The binder covered a mostly helical surface of a bacterial DUF86 domain-containing protein. Arginines, a lysine and acidic residues lay beside small nonpolar patches, and a loop presented a tyrosine. All structures and binding effects described here were inferred by computation rather than observed.

Target sequence: MRRDARAYLWDIQQASDAILRFIAGHDATTFAEDELVYSAVERKFEIIGEALGQLSKADPELAGRIPDMRDIIAFRNVLIHGYAGIEHRRVWDIAQSALPGLRMAVEELLREIAG

Starting binder sequence: SERERRLRALRELFVDFLYFLSQLEDAYFDEAEEEGDYDEAEVEAAFSEAAHALYGEFLEAVRRYYSEEEIEEAQRSL

The binder had 78 residues in three helices. Its first helix ran along the target's helical face, its second met the target's His81 and Tyr83, and its third helix and tail reached the target's Val78, Ala84 and Arg90. Each candidate was made by mutating the best binder so far, called the parent sequence.

The first candidate, Y19K with Y55T, was predicted to bind far more weakly than the parent sequence. The binder's Tyr19 had rested against the target's Arg70 and Ile73, and its Tyr55 against the target's Tyr83. The mutant could not be placed reliably on the target. Losing broad aromatic surfaces and putting a lysine near an arginine were plausible causes, but neither mutation was tested alone.

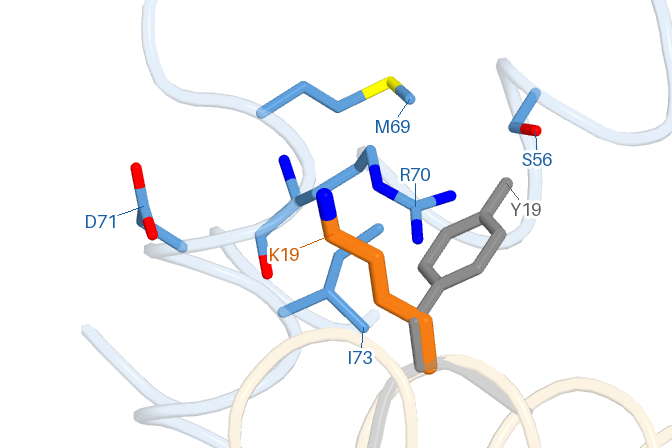
Y19K, laid onto the parent's pose, near target Arg70 and Ile73, with the old side chain gray, the new one orange and target residues blue. The close-ups each come from a single predicted structure, whose polar contacts are dashed; the discussion ignores those that don't recur across predictions.

In the R11D candidate, the modelled interaction was preserved. Arg11, on the binder's first helix, had formed a salt bridge with the target's Asp71 while sitting near its Arg90. Aspartate made no lasting contact, and the binder's Val15 left the target's Ala74. Relief of the arginine repulsion may have offset these losses. The mutation was not kept.

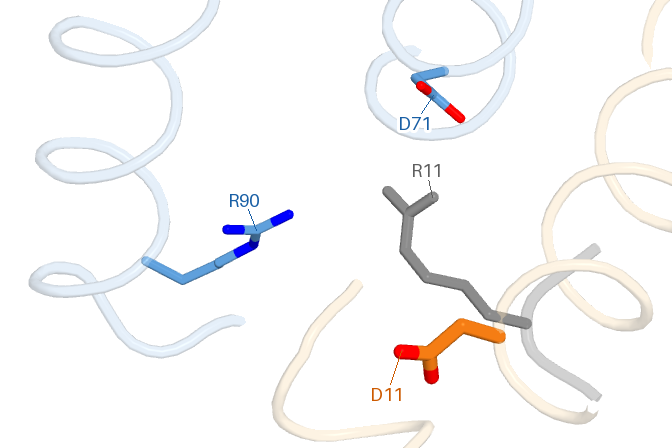
R11D with target Asp71 and Arg90.

The expected effect of L18Q with E25F was severely detrimental. On the binder's first helix, Leu18 had nestled among the target's Ala74, Asn77 and Tyr83, while Glu25 had paired with the target's Arg76. No dependable binding arrangement emerged. The candidate made a nonpolar contact polar and removed a complementary charge, and either could have been responsible.

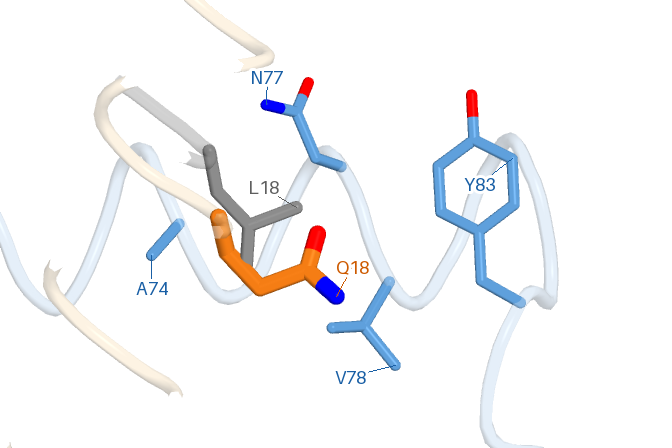
L18Q among target Ala74, Asn77, Val78 and Tyr83.

E25R was predicted to reduce affinity relative to the parent sequence. The new arginine found a salt bridge with the target's Glu50, but it also stood close to the target's Arg76, the glutamate's former partner. Elsewhere, binder Ser22 gained a hydrogen bond to target Asn77, and binder Phe47 lost its contact with target His81. Turning an attraction into a repulsion probably outweighed the gains.

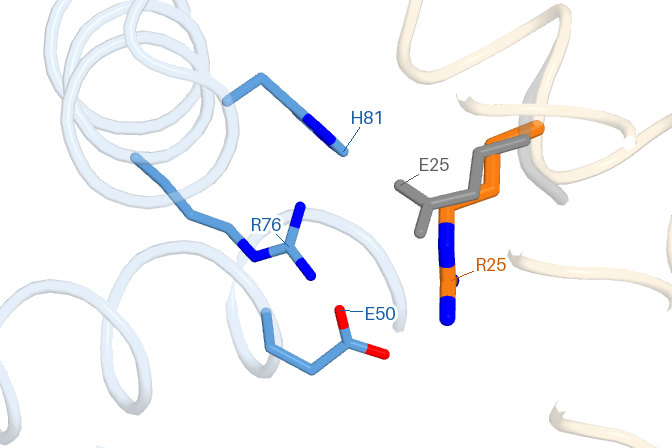
E25R with target Glu50, Arg76 and His81.

With E25D, the computed interaction was greatly weakened. Aspartate kept the negative charge but was one methylene shorter, so it may have failed to reach the target's Arg76. Without a trustworthy model of the complex, the contacts could not explain why this conservative mutation fared worse than reversing the charge.

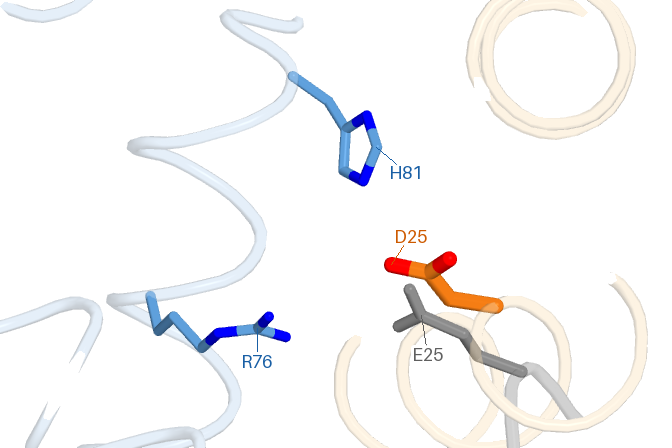
E25D beside target Arg76 and His81.

The predicted effect of L78M, at the binder's C-terminus, was detrimental. Leucine had leaned on the target's Val78 and made a backbone hydrogen bond with its Arg90. Methionine only grazed these and nearby target residues, and binder Val15 shifted from target Ala74 to Asp71. A flexible, unbranched side chain may have settled less well into this nonpolar patch.

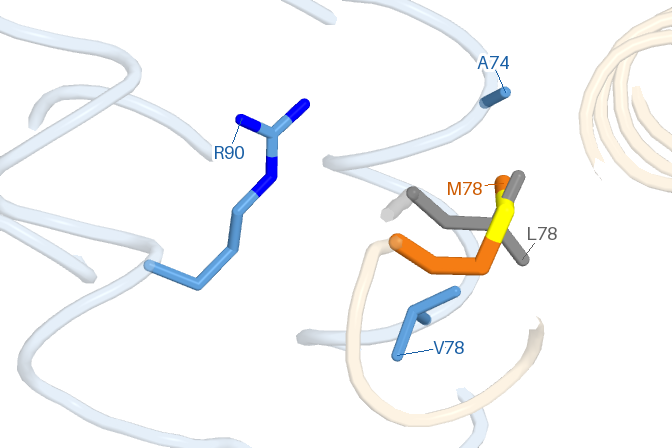
L78M near target Ala74, Val78 and Arg90.

L18Y with Y55F was predicted to lower affinity, leaving the starting design as the parent sequence. Tyrosine at binder position 18 still touched the target's Ala74 and Tyr83 and reached its Val78, but gave up leucine's packing and backbone hydrogen bond with target Asn77. Binder Phe55 stayed against target Tyr83, while binder Val15 and Gln75 lost contact with target Ala74 and Ala84, respectively. The larger ring at position 18 may have displaced the helix, although the two mutations were not separated.

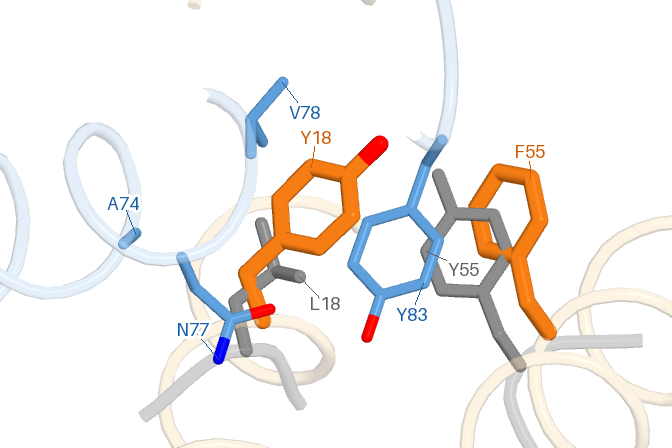
L18Y and Y55F with target Ala74, Asn77, Val78 and Tyr83.

In the candidate carrying D26F and Q75K, the modelled interaction was strengthened. Asp26, on the binder's first helix, had only skimmed the target's Gly53, Gln54 and Lys57, whereas phenylalanine lay firmly against them. Glycine leaves an open spot on a helix that a flat ring can cover. On the binder's third helix, Lys75 kept glutamine's contact with target Ala84, and elsewhere binder Gln23 gained a hydrogen bond to target Ser56. This comparison could not divide the credit, and both mutations entered the parent sequence.

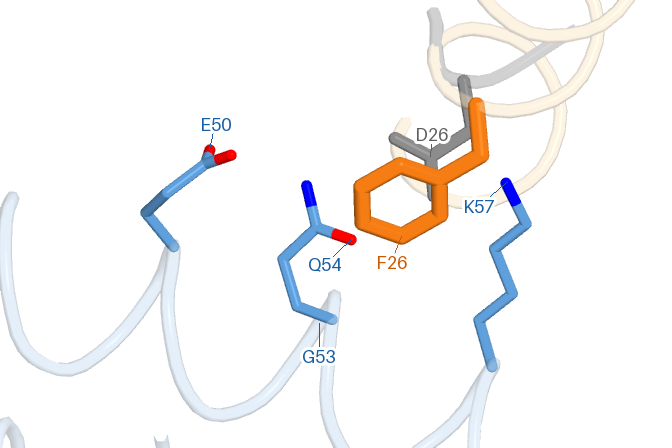
D26F with target Glu50, Gly53, Gln54 and Lys57.

No real effect on affinity was expected from F47Y. In the new parent sequence, Phe47 on the binder's second helix only brushed the target's His81, and tyrosine did the same. The added hydroxyl apparently found no useful partner, and phenylalanine stayed.

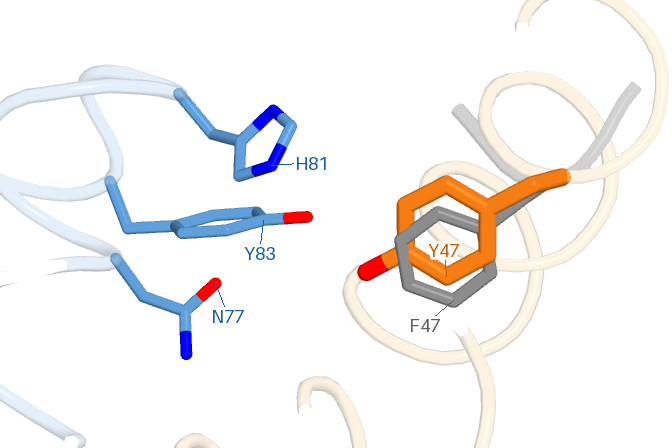
F47Y near target Asn77, His81 and Tyr83.

Q23T was predicted to preserve affinity. The shorter threonine, on the binder's first helix, lost glutamine's hydrogen bond to the target's Ser56 and made no consistent contact in its place. That bond seemed to be worth little, as is common when water can satisfy the same polar groups. The parent sequence was unchanged.

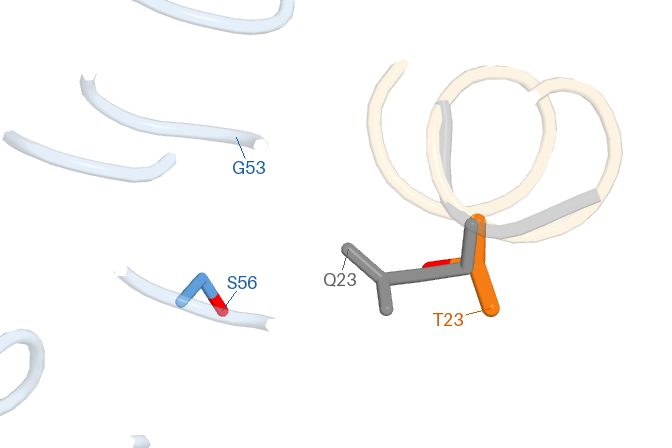
Q23T beside target Gly53 and Ser56.

With H52D, the computed interaction grew stronger, and the mutation was carried forward. His52, on the binder's second helix, had simply rested against the target's Tyr83. Aspartate engaged that residue through hydrogen bonding, including a backbone bond, and the binder's neighbouring Ala51 gained a backbone hydrogen bond to it too. A small hydrogen-bond acceptor probably suited the target loop, since loops often leave polar groups free for a partner.

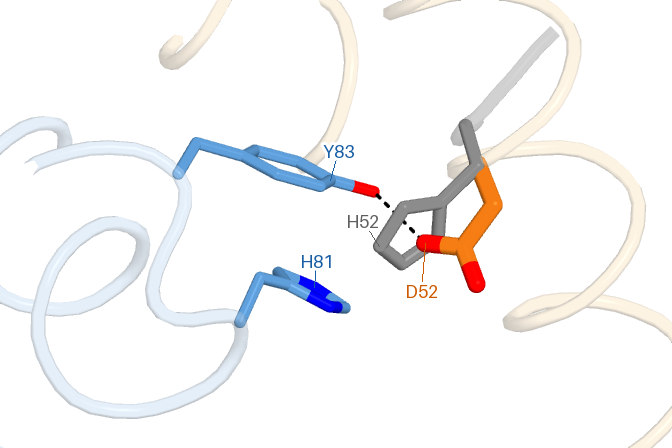
H52D with target His81 and Tyr83.

The expected effect of V15D was strongly detrimental. Val15, on the binder's first helix, had fitted against the target's Arg70 and Ala74, and the mutant had no reliable placement. Although an arginine was nearby, this site probably called for a nonpolar surface. A carboxylate there would have had to shed water and sit near the target's acidic Asp71.

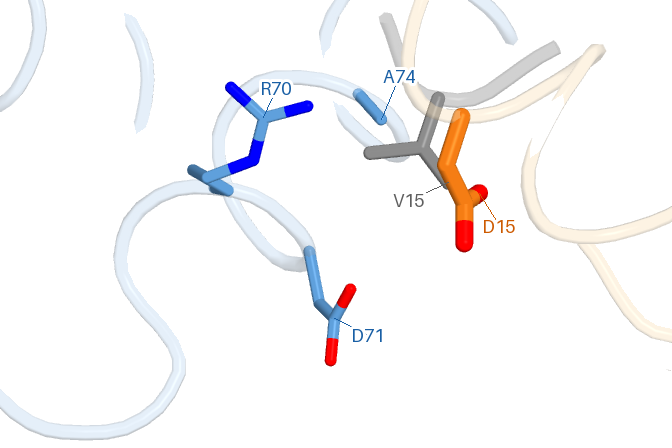
V15D among target Arg70, Asp71 and Ala74.

A51W with K75Y was predicted to bind less well than the parent sequence. Tryptophan touched the target's His81 and Tyr83, while tyrosine met the target's Val78 in place of Ala84. However, the backbone hydrogen bonds linking binder positions 51, 52 and 55 to target Tyr83 disappeared, and new bonds from binder Tyr19 and Gln23 to target Ser56 evidently did not compensate. Bulk at either mutated position may have pushed the binder off the loop.

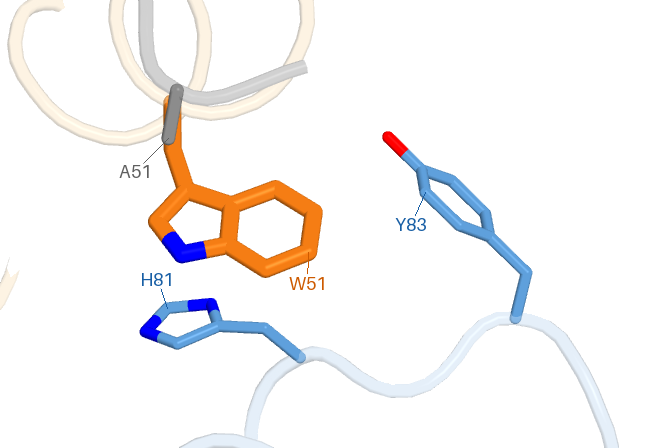
A51W beside target His81 and Tyr83.

In the F26E candidate, the modelled interaction was weakened. Glutamate kept contact with the target's Lys57 but no longer covered its Gly53 and Gln54, and binder Leu78 lost its backbone hydrogen bond with target Arg90. As a lone mutation, this suggested that the ring's coverage was worth more than a negative charge beside the lysine.

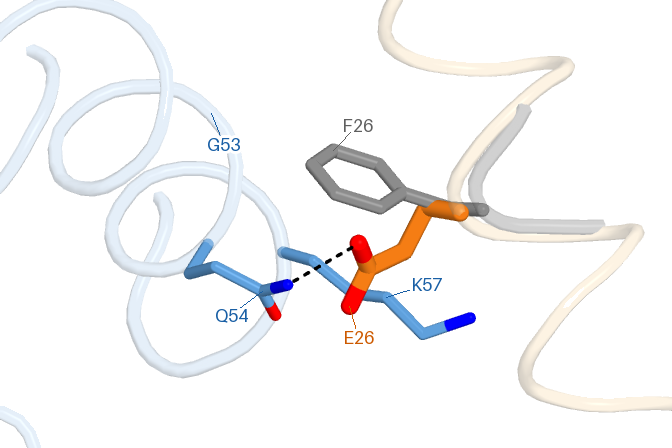
F26E with target Gly53, Gln54 and Lys57.

The predicted effect of F26D with D52N was detrimental. Aspartate, back at binder position 26, made only glancing contact with the target's Gln54 and Lys57. Binder Asn52 still hydrogen-bonded to target Tyr83, but the backbone bonds to that residue from positions 51 and 52 were gone, as was the one between binder Leu78 and target Arg90. Both mutations could have contributed.

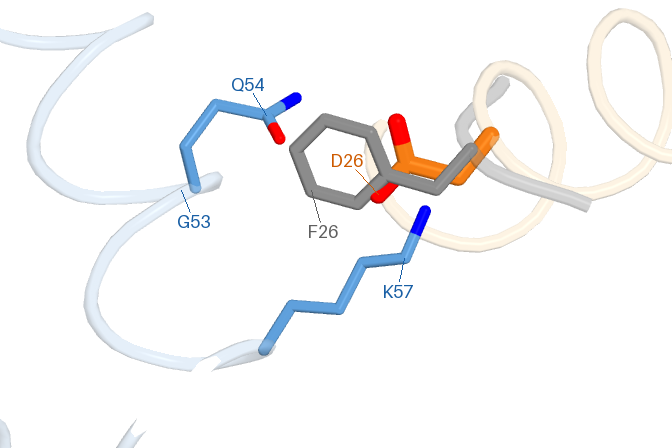
F26D with target Gly53, Gln54 and Lys57.

L78F was predicted to leave affinity about level with the parent sequence and was not adopted. Phenylalanine reproduced leucine's contact with the target's Val78 and its backbone hydrogen bond with target Arg90. Set beside the methionine result, this suggested that the tail accepted a branched or aromatic side chain more readily than a flexible one.

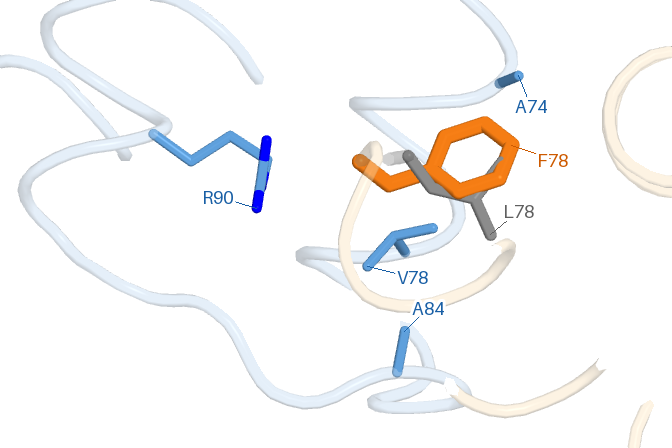
L78F near target Ala74, Val78, Ala84 and Arg90.

With K75F, the computed interaction became weaker. Phenylalanine retained lysine's contact with the target's Ala84 and also pressed against its Tyr83, while the hydrogen bonds from binder Ala51 and Asp52 to that tyrosine vanished. Both candidates with a ring at position 75 thus lost bonds to the loop, which suggested that an aromatic group crowded it.

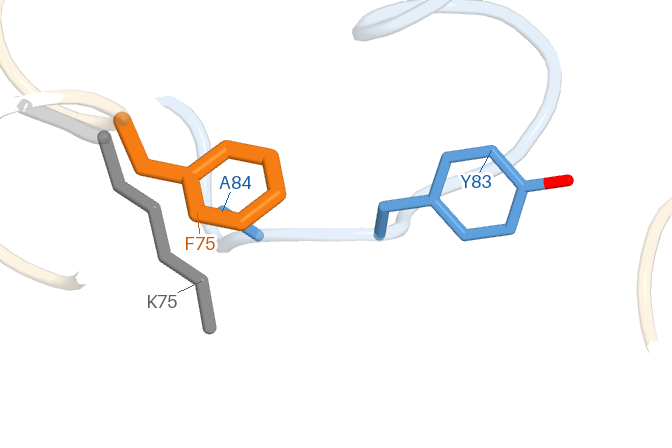
K75F beside target Tyr83 and Ala84.

The expected effect of E31R was beneficial, and it joined the parent sequence. Neither glutamate nor arginine at this first-helix position made a persistent contact with the target, although binder Phe47 now settled against target His81. The contacts did not clearly explain the gain. A less negative overall charge or a subtle shift in the binder's helices might have played a part.

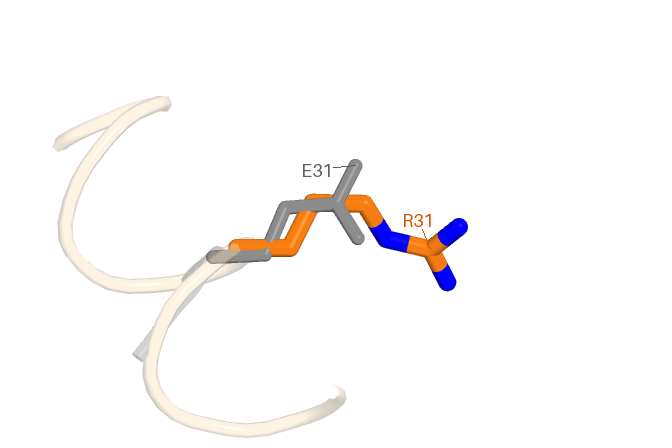
E31R, with no target residue close enough to be drawn.

D16K was predicted to reduce affinity sharply compared with the parent sequence. Asp16, on the binder's first helix, had formed a salt bridge with the target's Arg70, whereas lysine found no stable partner. Binder Ser22 lost its hydrogen bond to target Asn77, and binder Ala51 and Asp52 lost their backbone bonds to target Tyr83. Binder Leu18 and Gln23 gained contacts with target Tyr83 and Ser56, respectively, but the charge reversal appeared to have unsettled the wider interface.

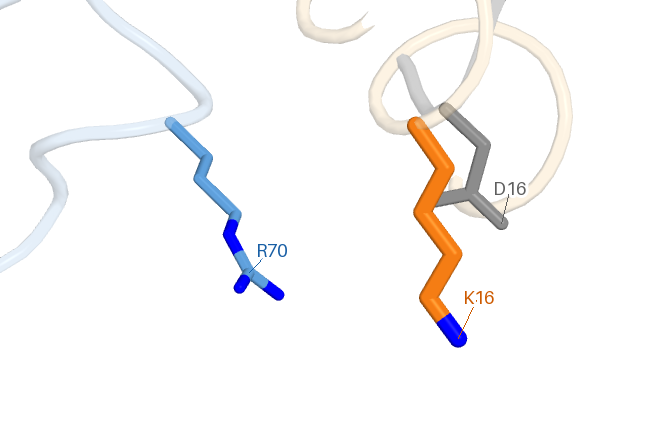
D16K beside target Arg70.

The best design overall carried D26F, E31R, H52D and Q75K. It was predicted to bind far better than the starting design, and its interface was modelled with confidence.

Final binder sequence: SERERRLRALRELFVDFLYFLSQLEFAYFDRAEEEGDYDEAEVEAAFSEAADALYGEFLEAVRRYYSEEEIEEAKRSL

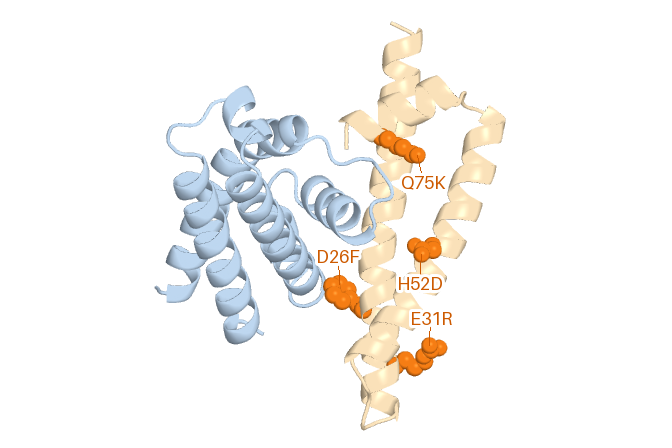
The final complex, with the target pale blue, the binder pale orange and the side chains that differ from the start shown as orange spheres.

Taken together, the predictions favored a first helix that combined nonpolar packing with acids aimed at the target's arginines. Binder Asp16 faced target Arg70, and binder Glu25 faced target Arg76, apparently needing glutamate's length as well as its charge. The preferred packing residues were valine at binder position 15 and phenylalanine at 26, over target Gly53. Leucine at 18 and tyrosines at 19 and, on the second helix, 55 also looked worth keeping, although they were changed only in paired mutations.

At the target's Tyr83 loop, the models favored a close, hydrogen-bonded fit, with aspartate at binder position 52 and probably a small residue at 51. They accepted leucine or phenylalanine at binder position 78, preferred arginine to glutamate at 31, and tolerated the substitutions tried at 11, 23 and 47. They argued against an acid at 15 or 26, a positive charge at 16 or 25, methionine at 78, and an aromatic ring at 75 that added contact at the expense of hydrogen bonds to the loop.